# Fitting a nanobody to a surface both oily and acidic

How can a binder cover exposed hydrophobic side chains without stranding the charges beside them? That is the problem at this site on the Immunity protein 35 domain-containing protein from Hymenobacter, where aromatic rings and leucines lie among aspartates and glutamates. All structures and outcomes here are computed predictions, untested by experiment.

Target sequence: MDSLTRVETWLEAGKQIGKSAPVKENGNIVWWSVGVQKWQGIYKLYTDSFIESKPLDYDSDSEEIVEAADFETLSNLVSSKSPFKIEELAPLKGQKIFNPRF

Starting nanobody: QVQLQESGGGLVQPGGSLRLSCAASGSISKFRLLGWYRQDPGKGRELVALIDRRGSTDYAGSVKGRFTISRDNAKNTVYLEMSSLKPEDTAVYYCNAGRNMFGRGPGEFWGQGTQVTVSS

Backbone model:
């Protein structure tokens, strides 16, 4: 099963998938969180980011929710709205969960 | 840097109630996710309740209907109202806050914990 087929299979099964990682942008370490689910028939993309060295209330922190009607559009949005490709996302393990209604 | 401090734990009888508070040293209004976790001796930390910036809440199945998470941004405080307490609720309760939705990395903050003991 190729990586895109695996991702699409997870989403059709109702799994939330995502990735959280730091990336270097313009001399800063920026922490990105990207999550995707298919909820009530619509693909949803959640992103947030924060600059590691800046305080919590810094204006450049971002949070966004975007919808897509099909998988191809979703995949393109992940690449344009985040530093990750959709193939890098996986079911999240650990203590935190997505809010299922984002 | 934000510091979190829990209070309100103690010894209660089954069926009793407690209110836990988590006071933050800074503004909580920008955290993406706030929550309560608990830990039994010898086990891992488990999620109890979450609240996001929009006020949306989620609960572990074992506490749903008995516990309520809330936040007061003006007081920079997160609460856990616990009712109908059972011996199984005995644990150390920890407050957690995250600058991102997944709560990992340097944007995650934990309190030191407060003990709740439910016994007759």
């Amino acid at each position: 099963m190729d990586s895109l087929t695996r991702v699409e299979t997870w989403l059709e099964a109702g799994k939330q998938i995502g990735k959280s990682a730091p990336v270097k942008e313009n001399g800063n370490i920026v922490w990105w969180s990207v999550g995707v689910q298919k909820w009530q028939g619509i693909y949803k993309l959640y992103t947030d980011s924060f600059i590691e060295s800046k305080p919590l209330d810094y204006d450049s922190d971002s949070e966004e929710i975007v919808e897509a009607a099909d998988f191809e559009t979703l995949s393109n949005l992940v690449s344009s709205k985040s530093p990750f490709k959709i193939e890098e996302l996986a079911p999240l393990k650990g203590q935190k969960i997505f809010n299922p209604r984002f | 840097q934000v510091q979190l401090q829990e209070s309100g734990g103690g010894l209660v009888q089954p069926g009793g109630s407690l209110r836990l508070s988590c006071a933050a040293s800074g503004s909580i209004s920008k955290f993406r996710l706030l929550g309560w976790y608990r830990q039994d001796p010898g086990k891992g930390r488990e999620l109890v309740a979450l609240i996001d910036r929009r006020g949306s809440t989620d609960y572990a199945g074992s506490v749903k209907g008995r516990f309520t998470i809330s936040r007061d941004n003006a007081k920079n405080t997160v609460y856990l109202e616990m009712s109908s307490l059972k011996p199984e609720d005995t644990a150390v309760y920890y407050c957690n806050a995250g600058r991102n939705m997944f709560g990992r990395g340097p944007g995650e903050f934990w309190g030191q914990g407060t003990q709740v003991t439910v016994s007759s």

Numbering runs sequentially along each chain and follows no antibody scheme. The nanobody's binding loops are CDR1, CDR2 and CDR3. Every swap is made in the parent sequence, meaning the best nanobody so far, and is carried forward only if its mutant ranks higher.

## CDR2 and CDR3 beside a target loop

Q: What happens with phenylalanine in place of Leu50, leucine in place of Gly103 and glycine in place of Arg104?

A: The mutant ranks lower. In CDR2, position 50 stops resting on target Ile97. In CDR3, Arg104's hydrogen bond to the backbone of target Lys93 disappears, while Leu103 merely grazes target Gln95. Any of the swaps could be responsible.

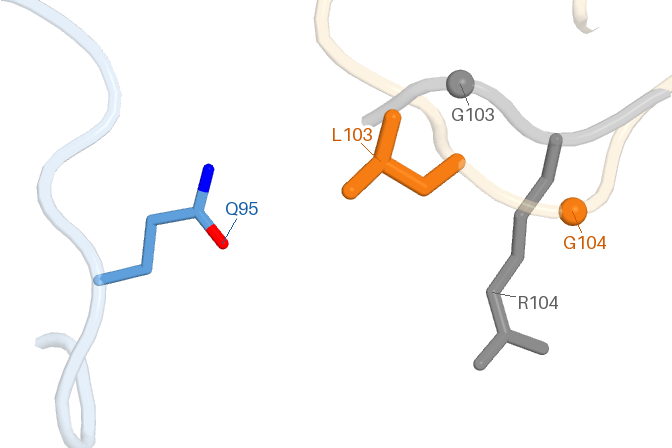
Glycine in place of Arg104 and leucine in place of Gly103 near target Gln95, with the old binder laid onto the new pose, old side chains gray, new ones orange and the target blue. The close-ups each come from a single predicted structure, whose polar contacts are dashed; the text goes by what most predictions agree on, which may be fewer bonds.

Q: Suppose phenylalanine in place of Leu50 comes with leucine in place of Glu108?

A: The predicted loss is large. Neither new residue touches the target steadily, whereas Leu50 met target Ile97 and CDR3's Glu108 brushed target Lys96. Binder Arg32 also trades its salt bridge with target Glu63 for a hydrogen bond to the backbone of target Ser49.

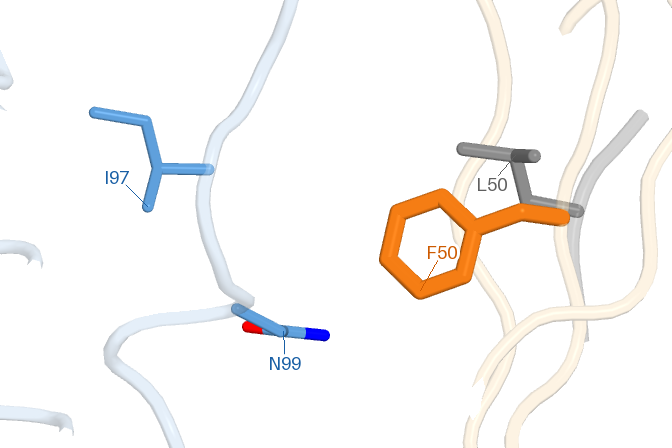
Phenylalanine in place of Leu50, with target Ile97 and Asn99.

## CDR1 at the helix, CDR3 across the strands

Q: How does CDR1 fare with glutamine in place of Phe31?

A: It is predicted to bind far worse. Phe31 lies against Leu56 in a target helix, and a polar amide probably covers that leucine poorly. The mutant cannot be placed reliably, so its contacts are unknown.

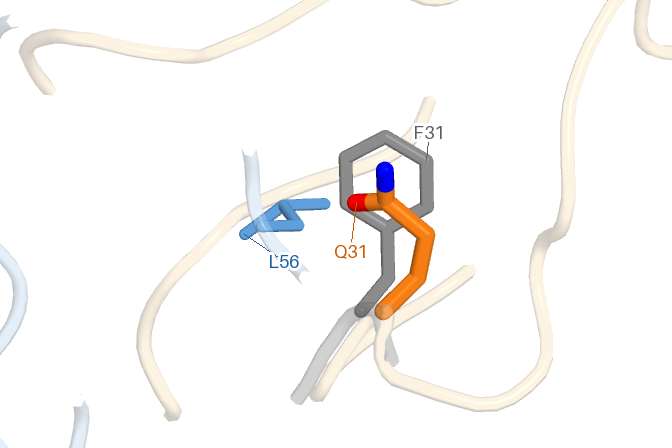
Glutamine in place of Phe31, beside target Leu56.

Q: What about threonine in place of Phe102 and phenylalanine in place of Arg104?

A: This mutant ranks far lower, and its placement is uncertain. Binder Phe102 normally nestles among target Lys19, Ser20, Ser33, Val34, Leu92 and Phe98. Threonine may be too small for that space, though removing Arg104 could also contribute.

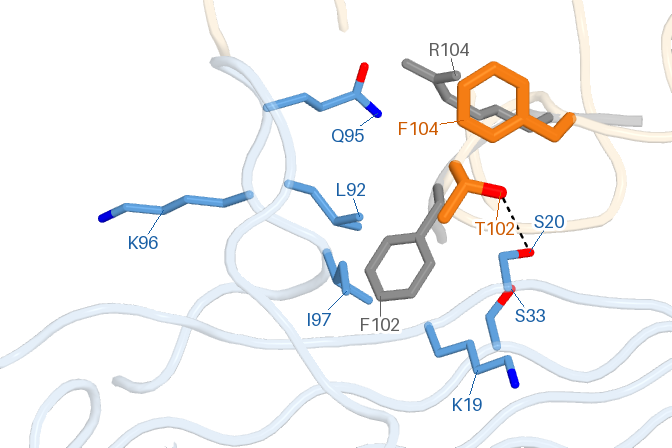
Threonine in place of Phe102 and phenylalanine in place of Arg104, near target Ser20, Ser33 and Leu92.

Q: And arginine in place of Gly105?

A: It is far inferior by the score, with no dependable binding arrangement. This CDR3 glycine only skims target Trp31, so the loop may need its small size or backbone freedom.

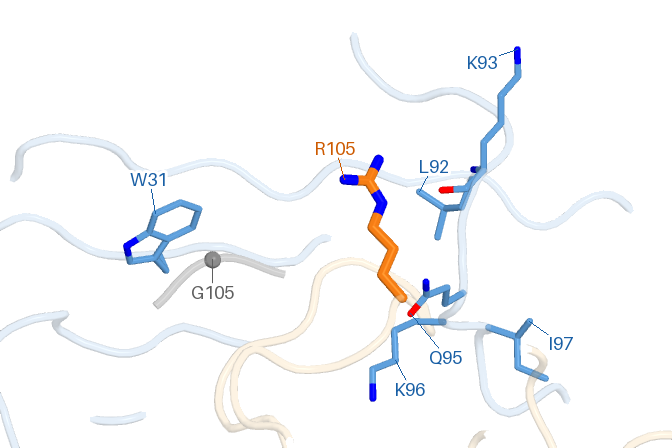
Arginine in place of Gly105, laid onto the earlier pose near target Trp31, Lys93 and Lys96.

Q: What follows from threonine in place of Asn100?

A: A predicted loss. The binder's asparagine hydrogen-bonds to target Ser33 and leans on target Phe50. Threonine touches target Phe50 and Asp48 but lacks that bond, perhaps because its reach is shorter. A new salt bridge from binder Asp58 to target Lys96 does not compensate.

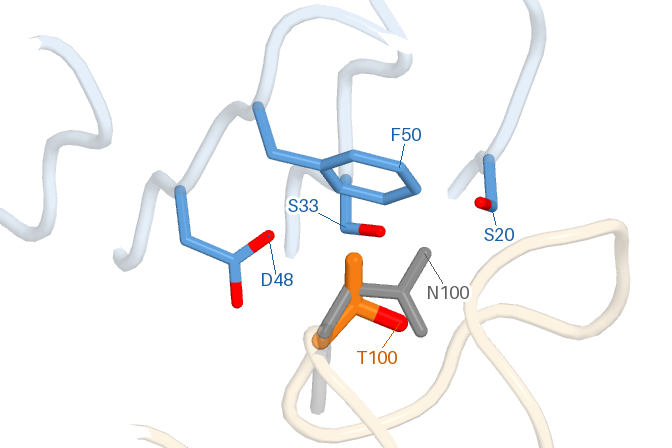
Threonine in place of Asn100, with target Ser33, Asp48 and Phe50.

Q: Where does glycine in place of Arg99 rank?

A: Far lower, with no trustworthy pose. Arg99 lies along target Phe50 and Leu56, hydrogen-bonds to the backbone of target Lys54 and Pro55, and pairs with target Asp61. Its long stem and charged tip seem well matched to this mixed surface, and glycine offers neither.

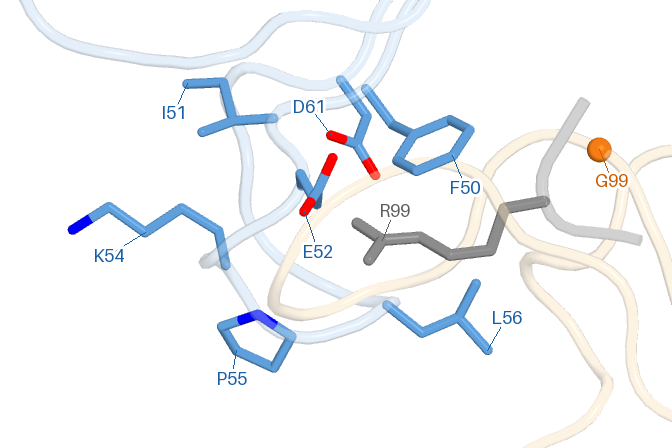
Glycine in place of Arg99, laid onto the earlier pose near target Phe50, Leu56 and Asp61.

## The margins of the interface

Q: What does glutamine in place of Leu50 do?

A: The ranking is essentially unchanged, so leucine stays. Hydrophobic contact with target Ile97 gives way to a hydrogen bond with that residue's backbone, apparently an even trade.

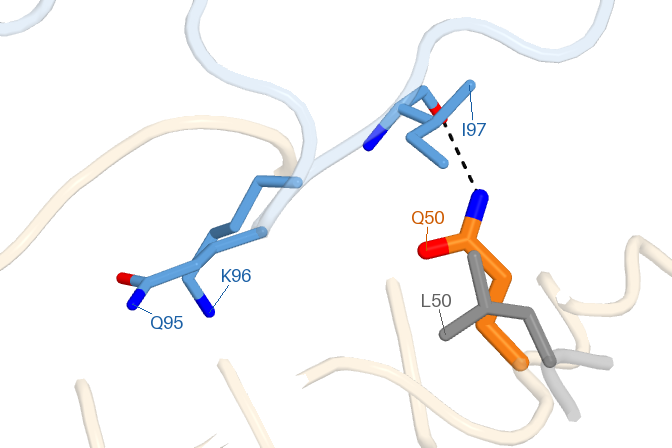
Glutamine in place of Leu50, with target Gln95, Lys96 and Ile97.

Q: How about glutamate in place of Ser27, valine in place of Leu50 and leucine in place of Gly105?

A: Together they bring a large predicted loss and an unreliable pose. In the parent sequence, Ser27 and Gly105 only brush target Leu56 and Trp31, while Leu50 meets target Ile97. Added negative charge near an acidic surface, or bulk at the glycine, might be the cause.

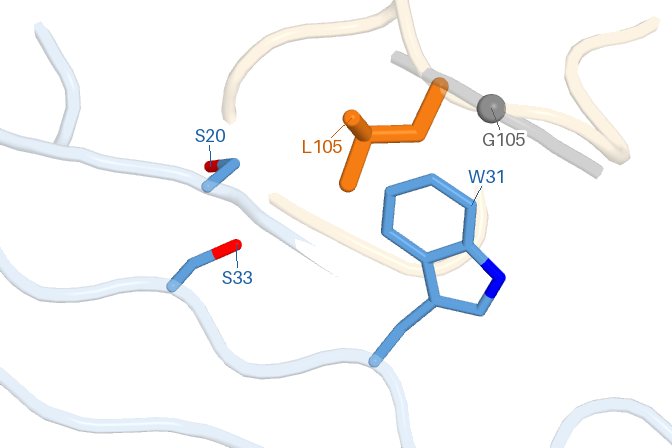
Leucine in place of Gly105, with target Ser20, Trp31 and Ser33.

## CDR1 between the acidic strands and the helix

Q: What comes of lysine in place of Arg32?

A: It is predicted to bind better, and this mutant becomes the parent sequence. Lysine still lies against target Asp48 and Glu63, but lacks arginine's salt bridge to the latter and its hydrogen bond to the backbone of target Ser62. The contacts do not explain the gain.

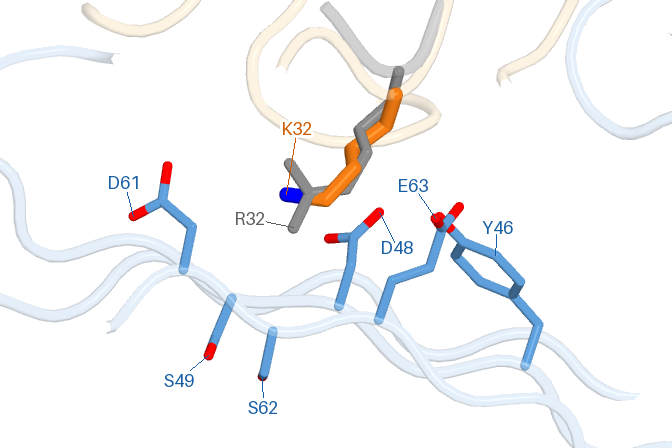
Lysine in place of Arg32, with target Asp48, Ser62 and Glu63.

Q: Now, tyrosine in place of Phe31?

A: The mutant ranks far lower. The ring still meets target Leu56, while binder Asn100 loses its packing against target Ser33. The added hydroxyl may be unwelcome here, but the contacts give no clear reason for so large a drop.

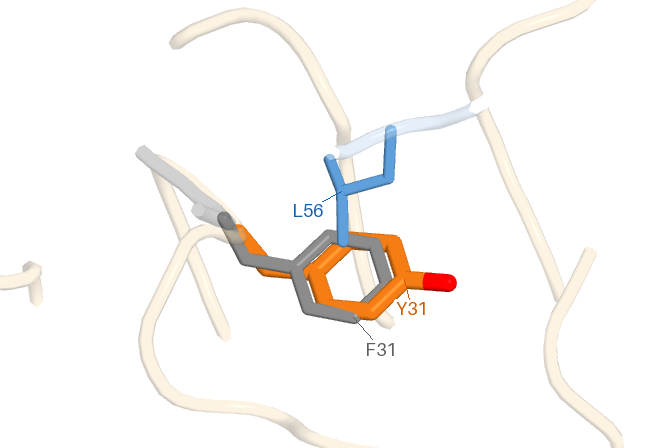
Tyrosine in place of Phe31, beside target Leu56.

Q: What of threonine in place of Ser27, leucine in place of Phe31 and leucine in place of Asp52?

A: This is a predicted gain, and all three enter the parent sequence. Thr27 hydrogen-bonds to target Asp57, Leu31 keeps target Leu56 covered, and CDR2's Leu52 reaches the target's own Phe102, where aspartate had no steady partner. Binder Pro106 also picks up target Phe50. No single swap can be credited. Binder Asn100 again loses its packing on target Ser33, so that loss alone is unlikely to explain the tyrosine result.

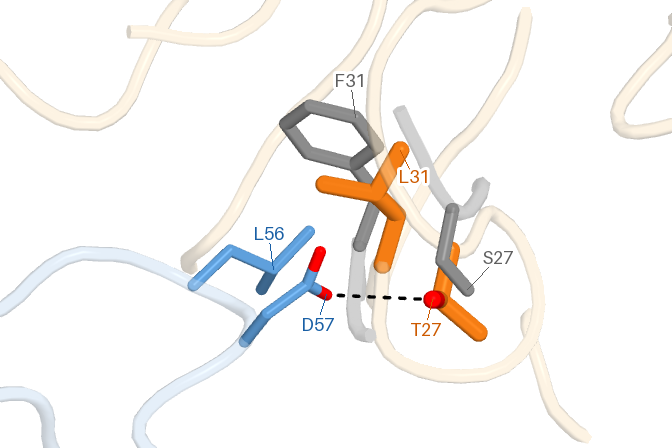
Threonine in place of Ser27 and leucine in place of Phe31, with target Leu56 and Asp57.

## CDR3 on the sheet

Q: How does a mutant do with glutamine in place of Ser56, histidine in place of Phe102 and asparagine in place of Pro106?

A: It is far inferior by the score and cannot be positioned with confidence. In the parent sequence, Ser56 bonds to target Asn99, Phe102 sits by target Val34 and Leu92, and Pro106 covers target Trp31, Phe50 and Glu52. Making the last two binder positions more polar plausibly hurts.

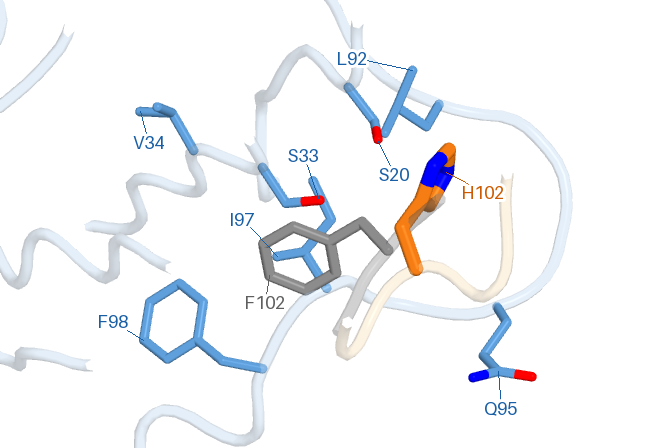
Histidine in place of Phe102, with target Val34, Leu92 and Phe98.

Q: And serine in place of Asn100, asparagine in place of Arg104 and tryptophan in place of Pro106?

A: The combination is predicted to bind worse. Ser100 hydrogen-bonds to target Ser33 and Asp48, Asn104 bonds to target Ser20, and binder Arg54 pairs with target Glu63. Yet binder positions 100 and 106 both leave target Phe50, which may cost more than the new bonds repay.

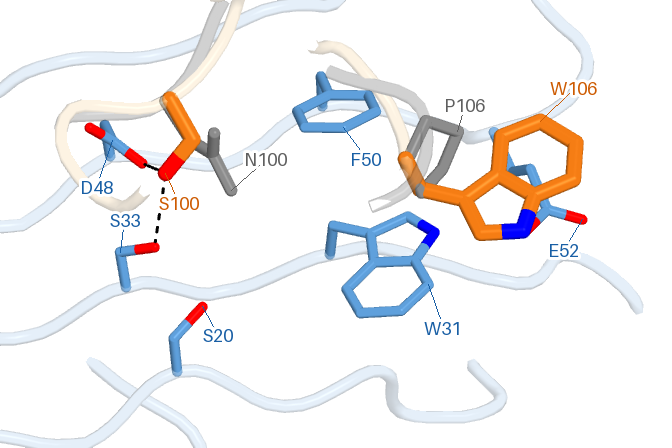
Serine in place of Asn100 and tryptophan in place of Pro106, with target Trp31, Ser33, Asp48 and Phe50.

Q: What results from glutamate in place of Met101?

A: A large predicted loss. Methionine rests on target Tyr46 while its backbone hydrogen-bonds to target Asp48. Glutamate does neither and only grazes target Ile97, possibly repelled by the nearby acids. Binder Ser56, Arg99 and Pro106 lose contacts too.

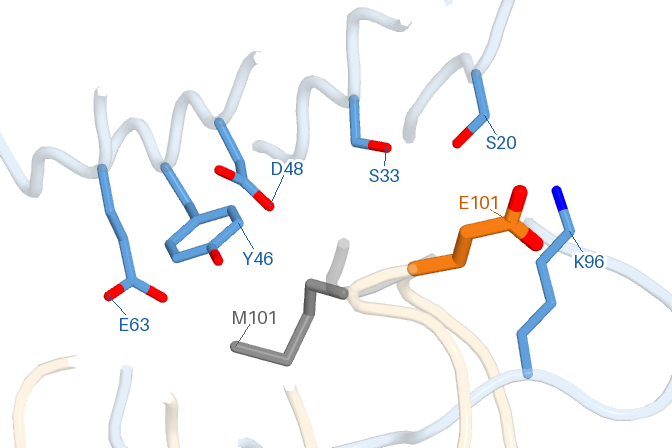
Glutamate in place of Met101, with target Tyr46, Asp48 and Glu63.

## The loop bases and the strands

Q: What happens with isoleucine in place of Leu33 and valine in place of Leu50?

A: The mutant is superior by the score, and both swaps join the parent sequence. Neither position now touches the target steadily, before or after, so these branched residues may act by reseating the loops. Binder Leu52 gains target Pro100, Ser56 moves its hydrogen bond from target Asn99 to the backbone of target Arg101, and binder Asn100 bonds to the backbone of target Trp31.

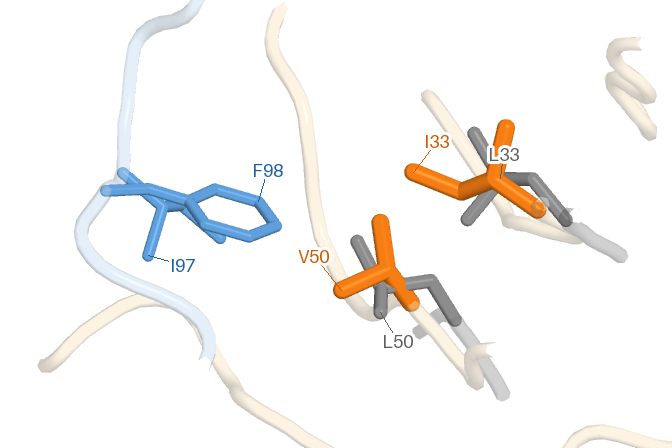
Valine in place of Leu50 and isoleucine in place of Leu33, with target Ile97 and Phe98.

Q: How does histidine in place of Lys32 compare?

A: It ranks far lower. Histidine still touches target Asp48 and Glu63, but loses the salt bridge that lysine now makes with target Asp61. Being shorter and mostly uncharged, it probably suits these acids poorly. Binder Leu47, Leu52 and Ser56 also lose contacts.

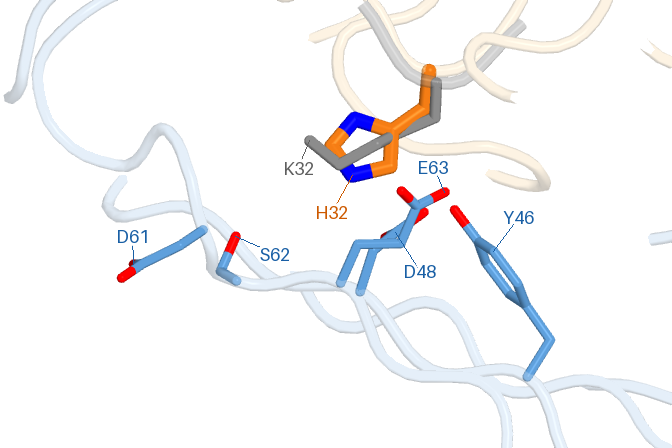
Histidine in place of Lys32, with target Asp48, Asp61 and Glu63.

Q: What about arginine in place of Phe102?

A: It is predicted to bind far worse, with no reliable placement. The binder's phenylalanine fits against target Ser33, Val34, Gly35 and Leu92, and its backbone bonds to that serine. Burying a charge there is probably costly.

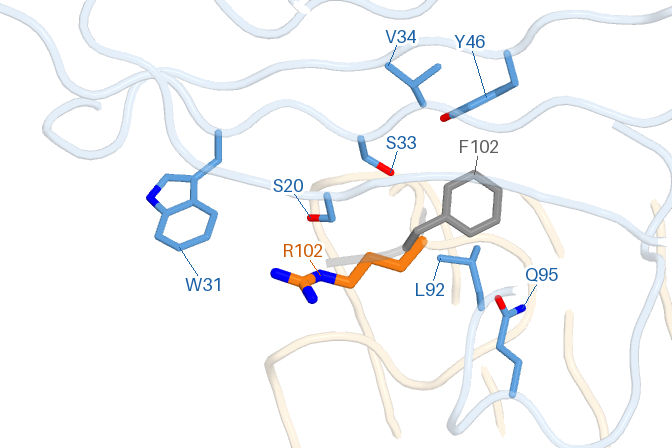
Arginine in place of Phe102, laid onto the earlier pose near target Ser33, Val34 and Leu92.

## The whole interface

The best design carries Thr27, Leu31, Lys32, Ile33, Val50 and Leu52. It ranks far higher than the start, and its interface is predicted with confidence.

Final nanobody: QVQLQESGGGLVQPGGSLRLSCAASGTISKLKILGWYRQDPGKGRELVAVILRRGSTDYAGSVKGRFTISRDNAKNTVYLEMSSLKPEDTAVYYCNAGRNMFGRGPGEFWGQGTQVTVSS

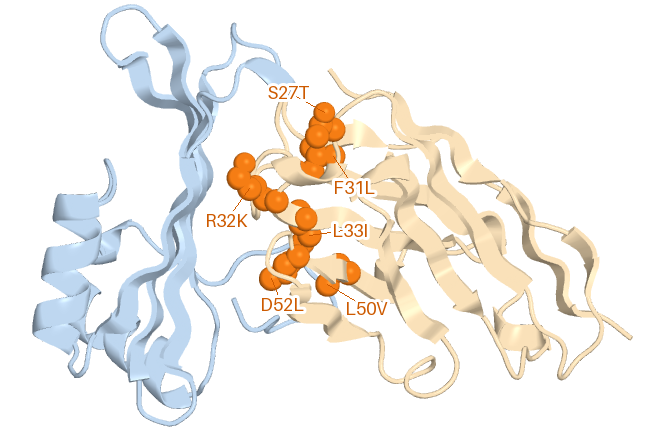
The final complex, with the target pale blue, the binder pale orange and side chains that differ from the start as orange spheres.

The predictions favor a CDR3 that keeps Arg99 spanning target Phe50, Leu56 and Asp61, an Asn100 amide against the strands, Met101 on target Tyr46, and a nonpolar Phe102 ring by target Val34 and Leu92. They also support Gly105 and, less directly, Pro106.

In CDR1 they favor a fully nonpolar residue at 31 over target Leu56, and lysine at 32 among the acids. A hydrogen-bonding threonine at 27 and aliphatic residues at 33, 50 and 52 are supported only in combination.

They disfavor polar groups at binder position 31, histidine at 32, glycine at 99, an acid at 101, charge at 102 and bulk at 105. Extra hydrogen bonds alone do not ensure better predicted binding, particularly when hydrophobic contact is given up along the way.